# An antibody Fv against a Sphingobacteriaceae VCBS repeat-containing protein

A tyrosine, one of several on neighbouring strands, distinguishes this site on a VCBS repeat-containing protein from Sphingobacteriaceae. Loops bearing acidic and basic side chains border the strands. All structures and binding outcomes here are computed predictions, untested by experiment.

Target sequence: MKQFLIILMIAAVGLQGCKKDKNHVDPDIHFSVPSDNILSYNNPIPALDIDGDGIRDAGLAVYLYMEDGWTIEHYYIYPEDHADIAVQNEDDGIAFEANKSIAEGFTPNGKWYNNRTVLFEKRIKTNEVMFTGNWKNARDKYLGLRIKKNGKYYYGWLKMSHRIEDNNATVLVISRMAIQSRPDTRIKTIDKN

Starting Fv: VH: QVQLQESGPGLVKPSETLSLTCTVSGGSISSSSYWWTWIRQSPGKGLEWIGHILSDEFTNYNPSLKSRLTISIDTSKTQFSLKLSSVTAADTAIYYCVRDSYKDGTDIWGQGTMVTVSS VL: DIQMTQSPSSLSASVGDRVTITCQASQDVAFFLNWYQQKPGKAPKLLIYDARRLQTGVPSRFSGSGSGTDFTFTISSLQPEDIATYFCQHWNNFSSAFGGGTKVEIK

Numbering runs sequentially along each chain, without an antibody numbering scheme. Residues marked heavy or light belong to the binder, and all others to the target. Each step is compared with the working design, the best so far.

## The light-chain loops

Step 1 introduces light R53H, replacing an arginine that hydrogen-bonds to the side chain and backbone of Asn114 and rests against Asn115. Carrying it, the Fv is probably a weaker binder than the starting design, which is retained. No reliable binding geometry emerges; histidine may be too short to reproduce the arginine's bonds.

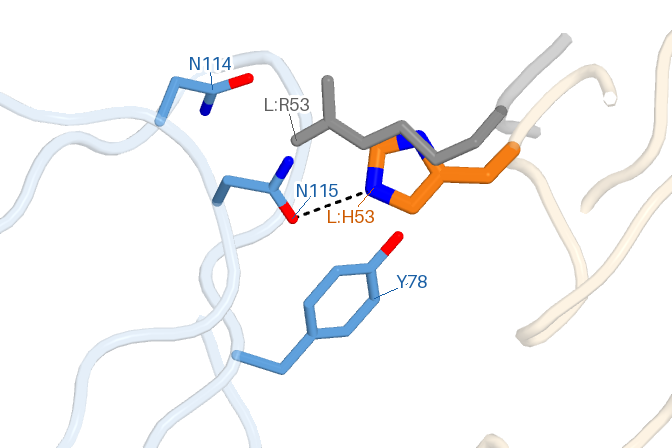
Light R53H near Tyr78, Asn114 and Asn115, with the old side chain gray, the new one orange and target residues blue. Throughout, dashed lines are the polar contacts of just the one model drawn; the text follows the consensus of the predictions, so the two can differ.

Step 2 combines light F31P/N93Q. Light Phe31 lies against Gly59, Tyr76 and Tyr78, while light Asn93 touches Tyr63 and bonds to the backbone of Val62 and Leu64. The predicted outcome is a wash, and neither mutation is kept. Proline retains only Tyr78, and glutamine keeps its Val62 bond while turning toward Tyr41. Light Ala30 also leaves Pro46. The new contacts may offset the losses.

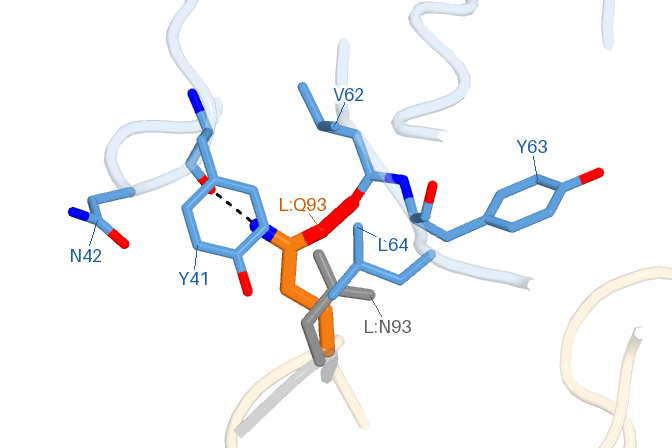
Light N93Q with Tyr41, Asn42, Val62, Tyr63 and Leu64.

Step 3 pairs heavy D56N with light A30F. The aspartate contacts Met66 and hydrogen-bonds to Thr71; the alanine touches Pro46. The pair is predicted to make a better binder and enters the working design. Asparagine preserves the aspartate's contacts, while phenylalanine extends to Gly59, Ala61 and Tyr78, and light Phe31 shifts from Gly59 and Tyr76 toward Glu80. Added nonpolar burial is a plausible cause, although neither mutation is tested alone.

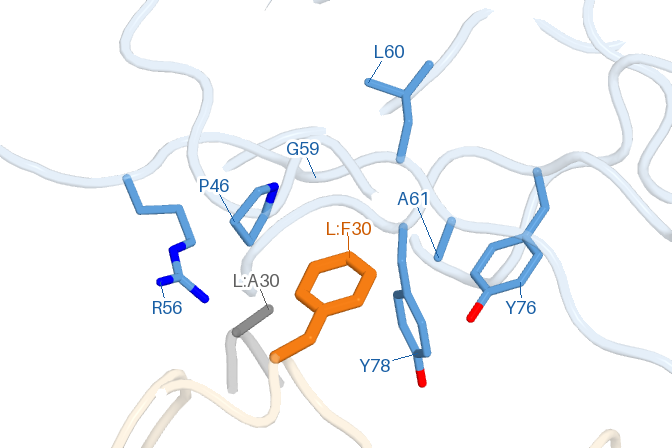
Light A30F with Pro46, Arg56, Gly59, Leu60, Ala61, Tyr76 and Tyr78.

## Light CDR2 and the Asn114–Arg116 loop

Step 4, light D50Y, replaces an aspartate that forms a salt bridge with Arg116 and both touches and hydrogen-bonds to Tyr78. The model expects greatly diminished binding, so the aspartate stays. The mutant cannot be placed with confidence. Tyrosine removes the countercharge to Arg116 and may crowd Tyr78.

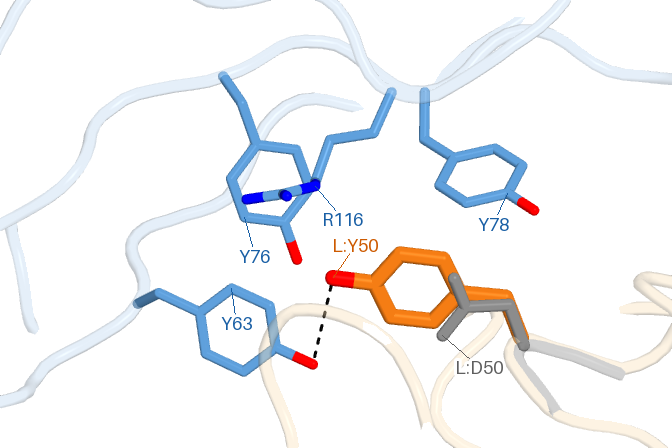
Light D50Y with Tyr63, Tyr76, Tyr78 and Arg116.

Step 5 applies light R53H to the updated design, where the arginine bonds to Tyr78 and Asn114 and touches Asn115. The mutation weakens the predicted association and is dropped. Histidine contacts and bonds to Asn115 alone, although light Arg52 gains a bond to Asn114. Together with step 1, this suggests that the position benefits from arginine's reach and hydrogen-bond donors.

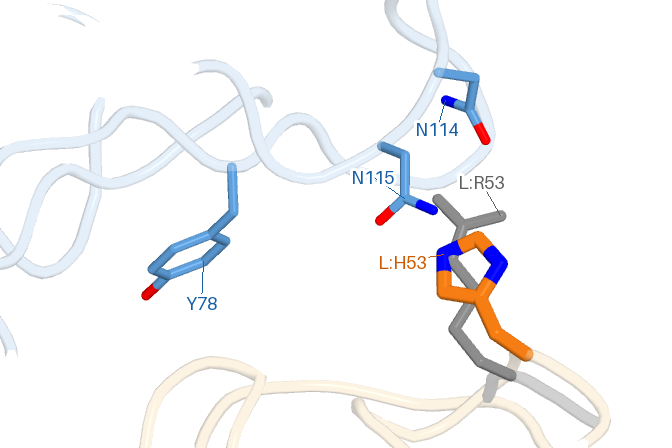
Light R53H with Tyr78, Asn114 and Asn115.

## The Val62–Met66 stretch and neighbouring contacts

Step 6 introduces light F31I/N93Q. Light Phe31 now meets Tyr78 and Glu80, and light Asn93 lies along Tyr63 and Leu64 with its backbone bonds intact. This Fv is probably a much weaker binder and is set aside. Its placement is uncertain, so contacts offer no explanation. Branched isoleucine may fit poorly here, but step 2 cautions against assuming that an aromatic ring is always required.

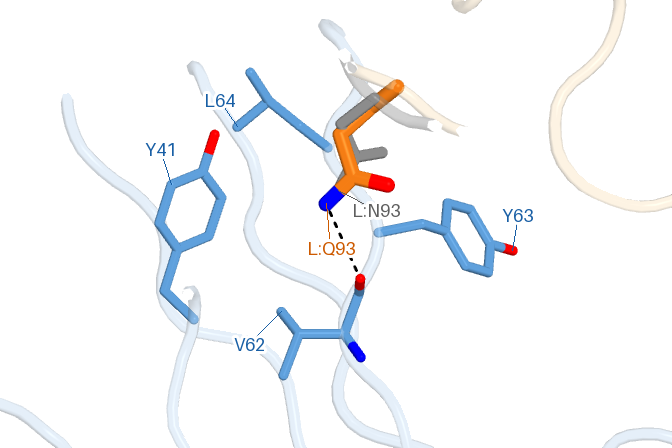
Light N93Q with Tyr41, Val62, Tyr63 and Leu64.

Step 7 joins heavy W35Y to light N93Q. The tryptophan rests on Leu64, whose backbone also bonds to light Asn93. The computed outcome is a loss, leaving the working design unchanged. Tyrosine hydrogen-bonds to the Leu64 backbone, glutamine touches Leu64 without the asparagine's bonds, and heavy Phe58 loses contact with it. Reduced aromatic cover over this leucine may be responsible.

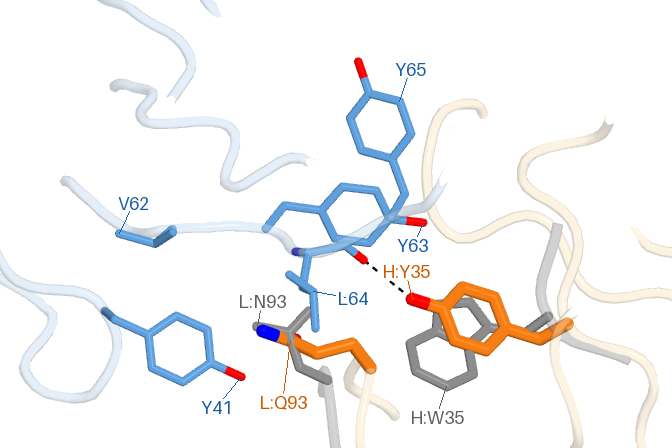
Light N93Q and heavy W35Y with Tyr41, Val62, Tyr63, Leu64 and Tyr65.

Step 8, heavy D100N, alters a CDR3 residue with no persistent target contact. It makes a better binder in the prediction and is carried forward. The asparagine also stays clear of the target; elsewhere, light Phe30 gains Leu60 and light Asp50 loses a bond to Tyr78. These shifts do not clearly explain the gain, which may reflect an indirect effect of removing the charge.

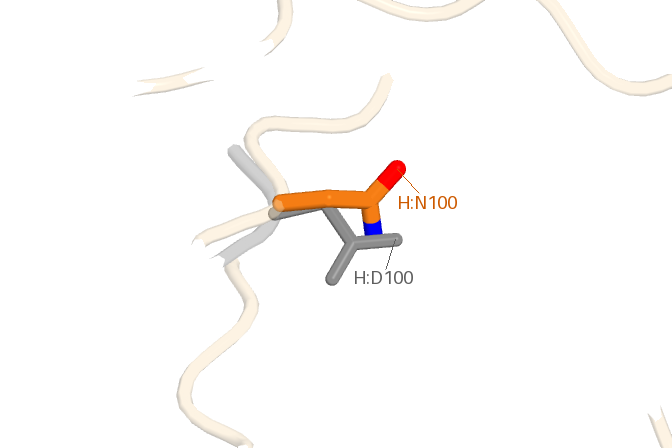
Heavy D100N, with no target residue close enough to be drawn.

Step 9 combines light F32Y/R52T. The phenylalanine only grazes Ala61 and Tyr76. The arginine lies across Tyr78, Glu80 and Asp81, bonds to the Pro79 backbone and forms a salt bridge with Asp81. The model expects sharply reduced binding, and both mutations are discarded. No dependable complex emerges. Short, neutral threonine is unlikely to replace that network, though the added tyrosine hydroxyl could also contribute.

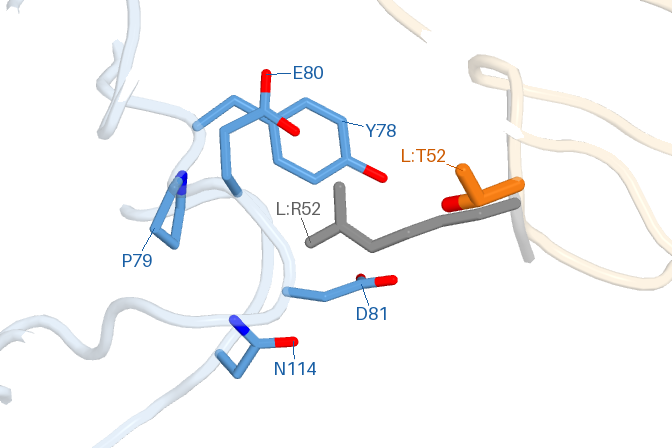
Light R52T with Tyr78, Pro79, Glu80, Asp81 and Asn114.

Step 10 pairs heavy S32G with light N93Q. The serine brushes Met66, and the asparagine holds its contacts from Val62 to Leu64. The pair strengthens the predicted association and joins the working design. Glycine remains marginal to Met66, glutamine keeps Tyr63, Leu64 and the Val62 backbone bond, and heavy Leu54 gains contact with Leu64. Glycine may let the heavy loops settle closer. Because light N93Q accompanies neutral, unfavorable and favorable outcomes, its own contribution is unresolved.

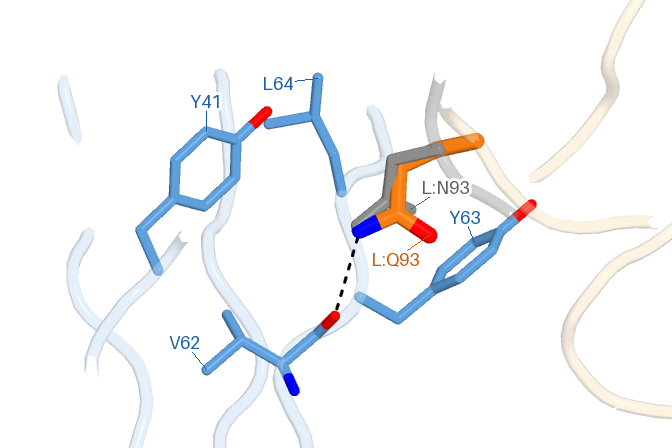
Light N93Q with Tyr41, Val62, Tyr63 and Leu64.

## The tyrosines and the Glu80–Asp81 loop

Step 11 introduces light F31W/R52P. Light Phe31 contacts Tyr78 and Glu80, while light Arg52 spans Tyr78 to Asp81 and bonds to Asn114. The result is probably a far weaker binder and is not kept. Tryptophan covers Gly59, Ala61, Tyr76 and Tyr78, but light Phe30 loses Gly59 and Ala61. Proline merely touches Asp81. The larger ring seems to displace its neighbour while the arginine's polar bonds disappear.

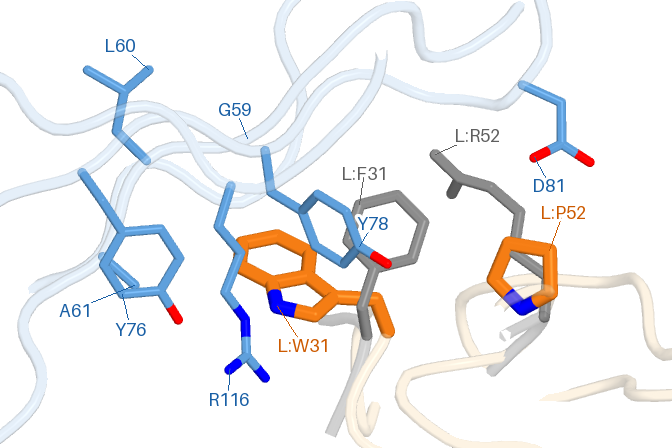
Light F31W/R52P with Gly59, Leu60, Ala61, Tyr76, Tyr78, Asp81 and Arg116.

Step 12, light D50H/R52E, changes the residues salt-bridged to Arg116 and Asp81, respectively. The predicted outcome is a large loss, so both original residues remain. The model finds no convincing arrangement. Histidine lacks the negative charge that suits Arg116, and glutamate would probably be repelled by Glu80 and Asp81.

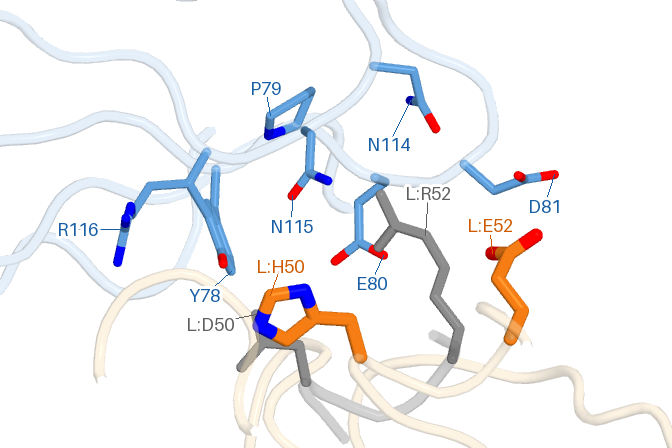
Light D50H/R52E with Tyr78, Pro79, Glu80, Asp81, Asn114, Asn115 and Arg116.

Step 13 combines heavy Y102F with light F94M. The tyrosine lies against Tyr63 and Arg116, bonding to the latter through its own backbone; the phenylalanine touches Tyr41. The pair is predicted to give a better binder and is adopted. Both replacements preserve these contacts, so the hydroxyl appears dispensable. Heavy Lys103 gains Tyr63 and light Gln93 bonds to the Leu64 backbone, while a few other contacts lapse. A subtle refitting may explain the gain, which cannot be assigned to either mutation.

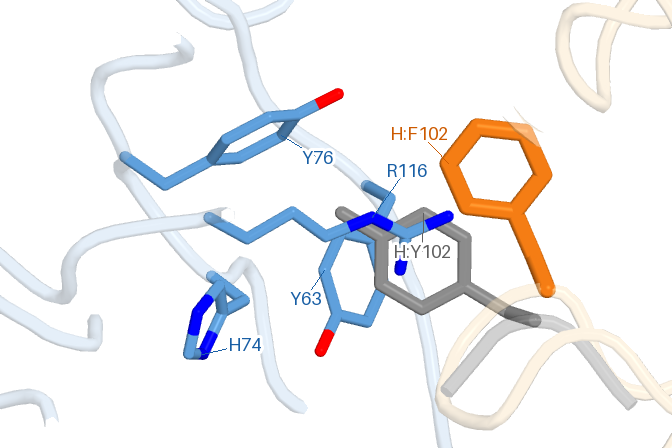
Heavy Y102F with Tyr63, His74, Tyr76 and Arg116.

Step 14 pairs heavy S55A with light R52K. The serine skims Met66, and the arginine holds its network from Tyr78 to Asp81 and Asn114. The model expects greatly diminished binding, and the pair is rejected. Alanine still skims Met66, whereas lysine retains only the Asp81 salt bridge. Although the mutations are not separated, positive charge alone seems a poor substitute for arginine's flat, hydrogen-bonding guanidinium group.

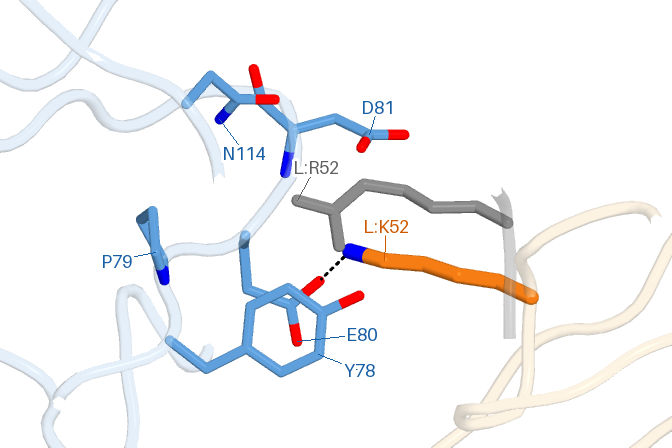
Light R52K with Tyr78, Pro79, Glu80, Asp81 and Asn114.

## The complete interface

The best design comes from step 13 and carries heavy S32G/D56N/D100N/Y102F and light A30F/N93Q/F94M. Its interface is confidently modelled, and its predicted binding is far better than the starting design's.

Final Fv: VH: QVQLQESGPGLVKPSETLSLTCTVSGGSISSGSYWWTWIRQSPGKGLEWIGHILSNEFTNYNPSLKSRLTISIDTSKTQFSLKLSSVTAADTAIYYCVRNSFKDGTDIWGQGTMVTVSS VL: DIQMTQSPSSLSASVGDRVTITCQASQDVFFFLNWYQQKPGKAPKLLIYDARRLQTGVPSRFSGSGSGTDFTFTISSLQPEDIATYFCQHWNQMSSAFGGGTKVEIK

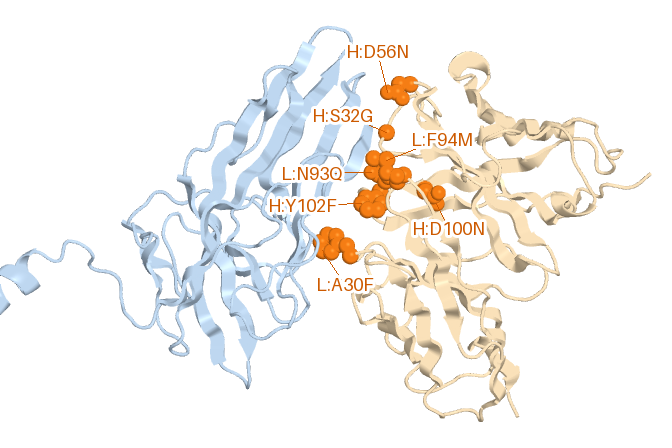
The final complex, with the target pale blue, the binder pale orange and side chains that differ from the start as orange spheres.

The predictions favor a precise polar arrangement around Tyr78: light Asp50 opposite Arg116, light Arg52 across the Glu80–Asp81 loop, and light Arg53 reaching Asn114. Around it, they favor nonpolar cover from light Phe30 over Pro46 and Gly59 to Ala61, light Phe31 on Tyr78, heavy Trp35 and Phe58 on Leu64, and heavy Phe102 against Tyr63 and Arg116. Neutral asparagine is preferred at heavy 100. The favored design also has glycine at heavy 32 and amides at heavy 56 and light 93, with methionine at light 94, though these were only tested in pairs.

The changes to avoid, on these predictions, are a bulky replacement for light Asp50, histidine at light 53, and loss of light Arg52. Every variant lacking that arginine, even the one with lysine, fares far worse, although each carries a second mutation.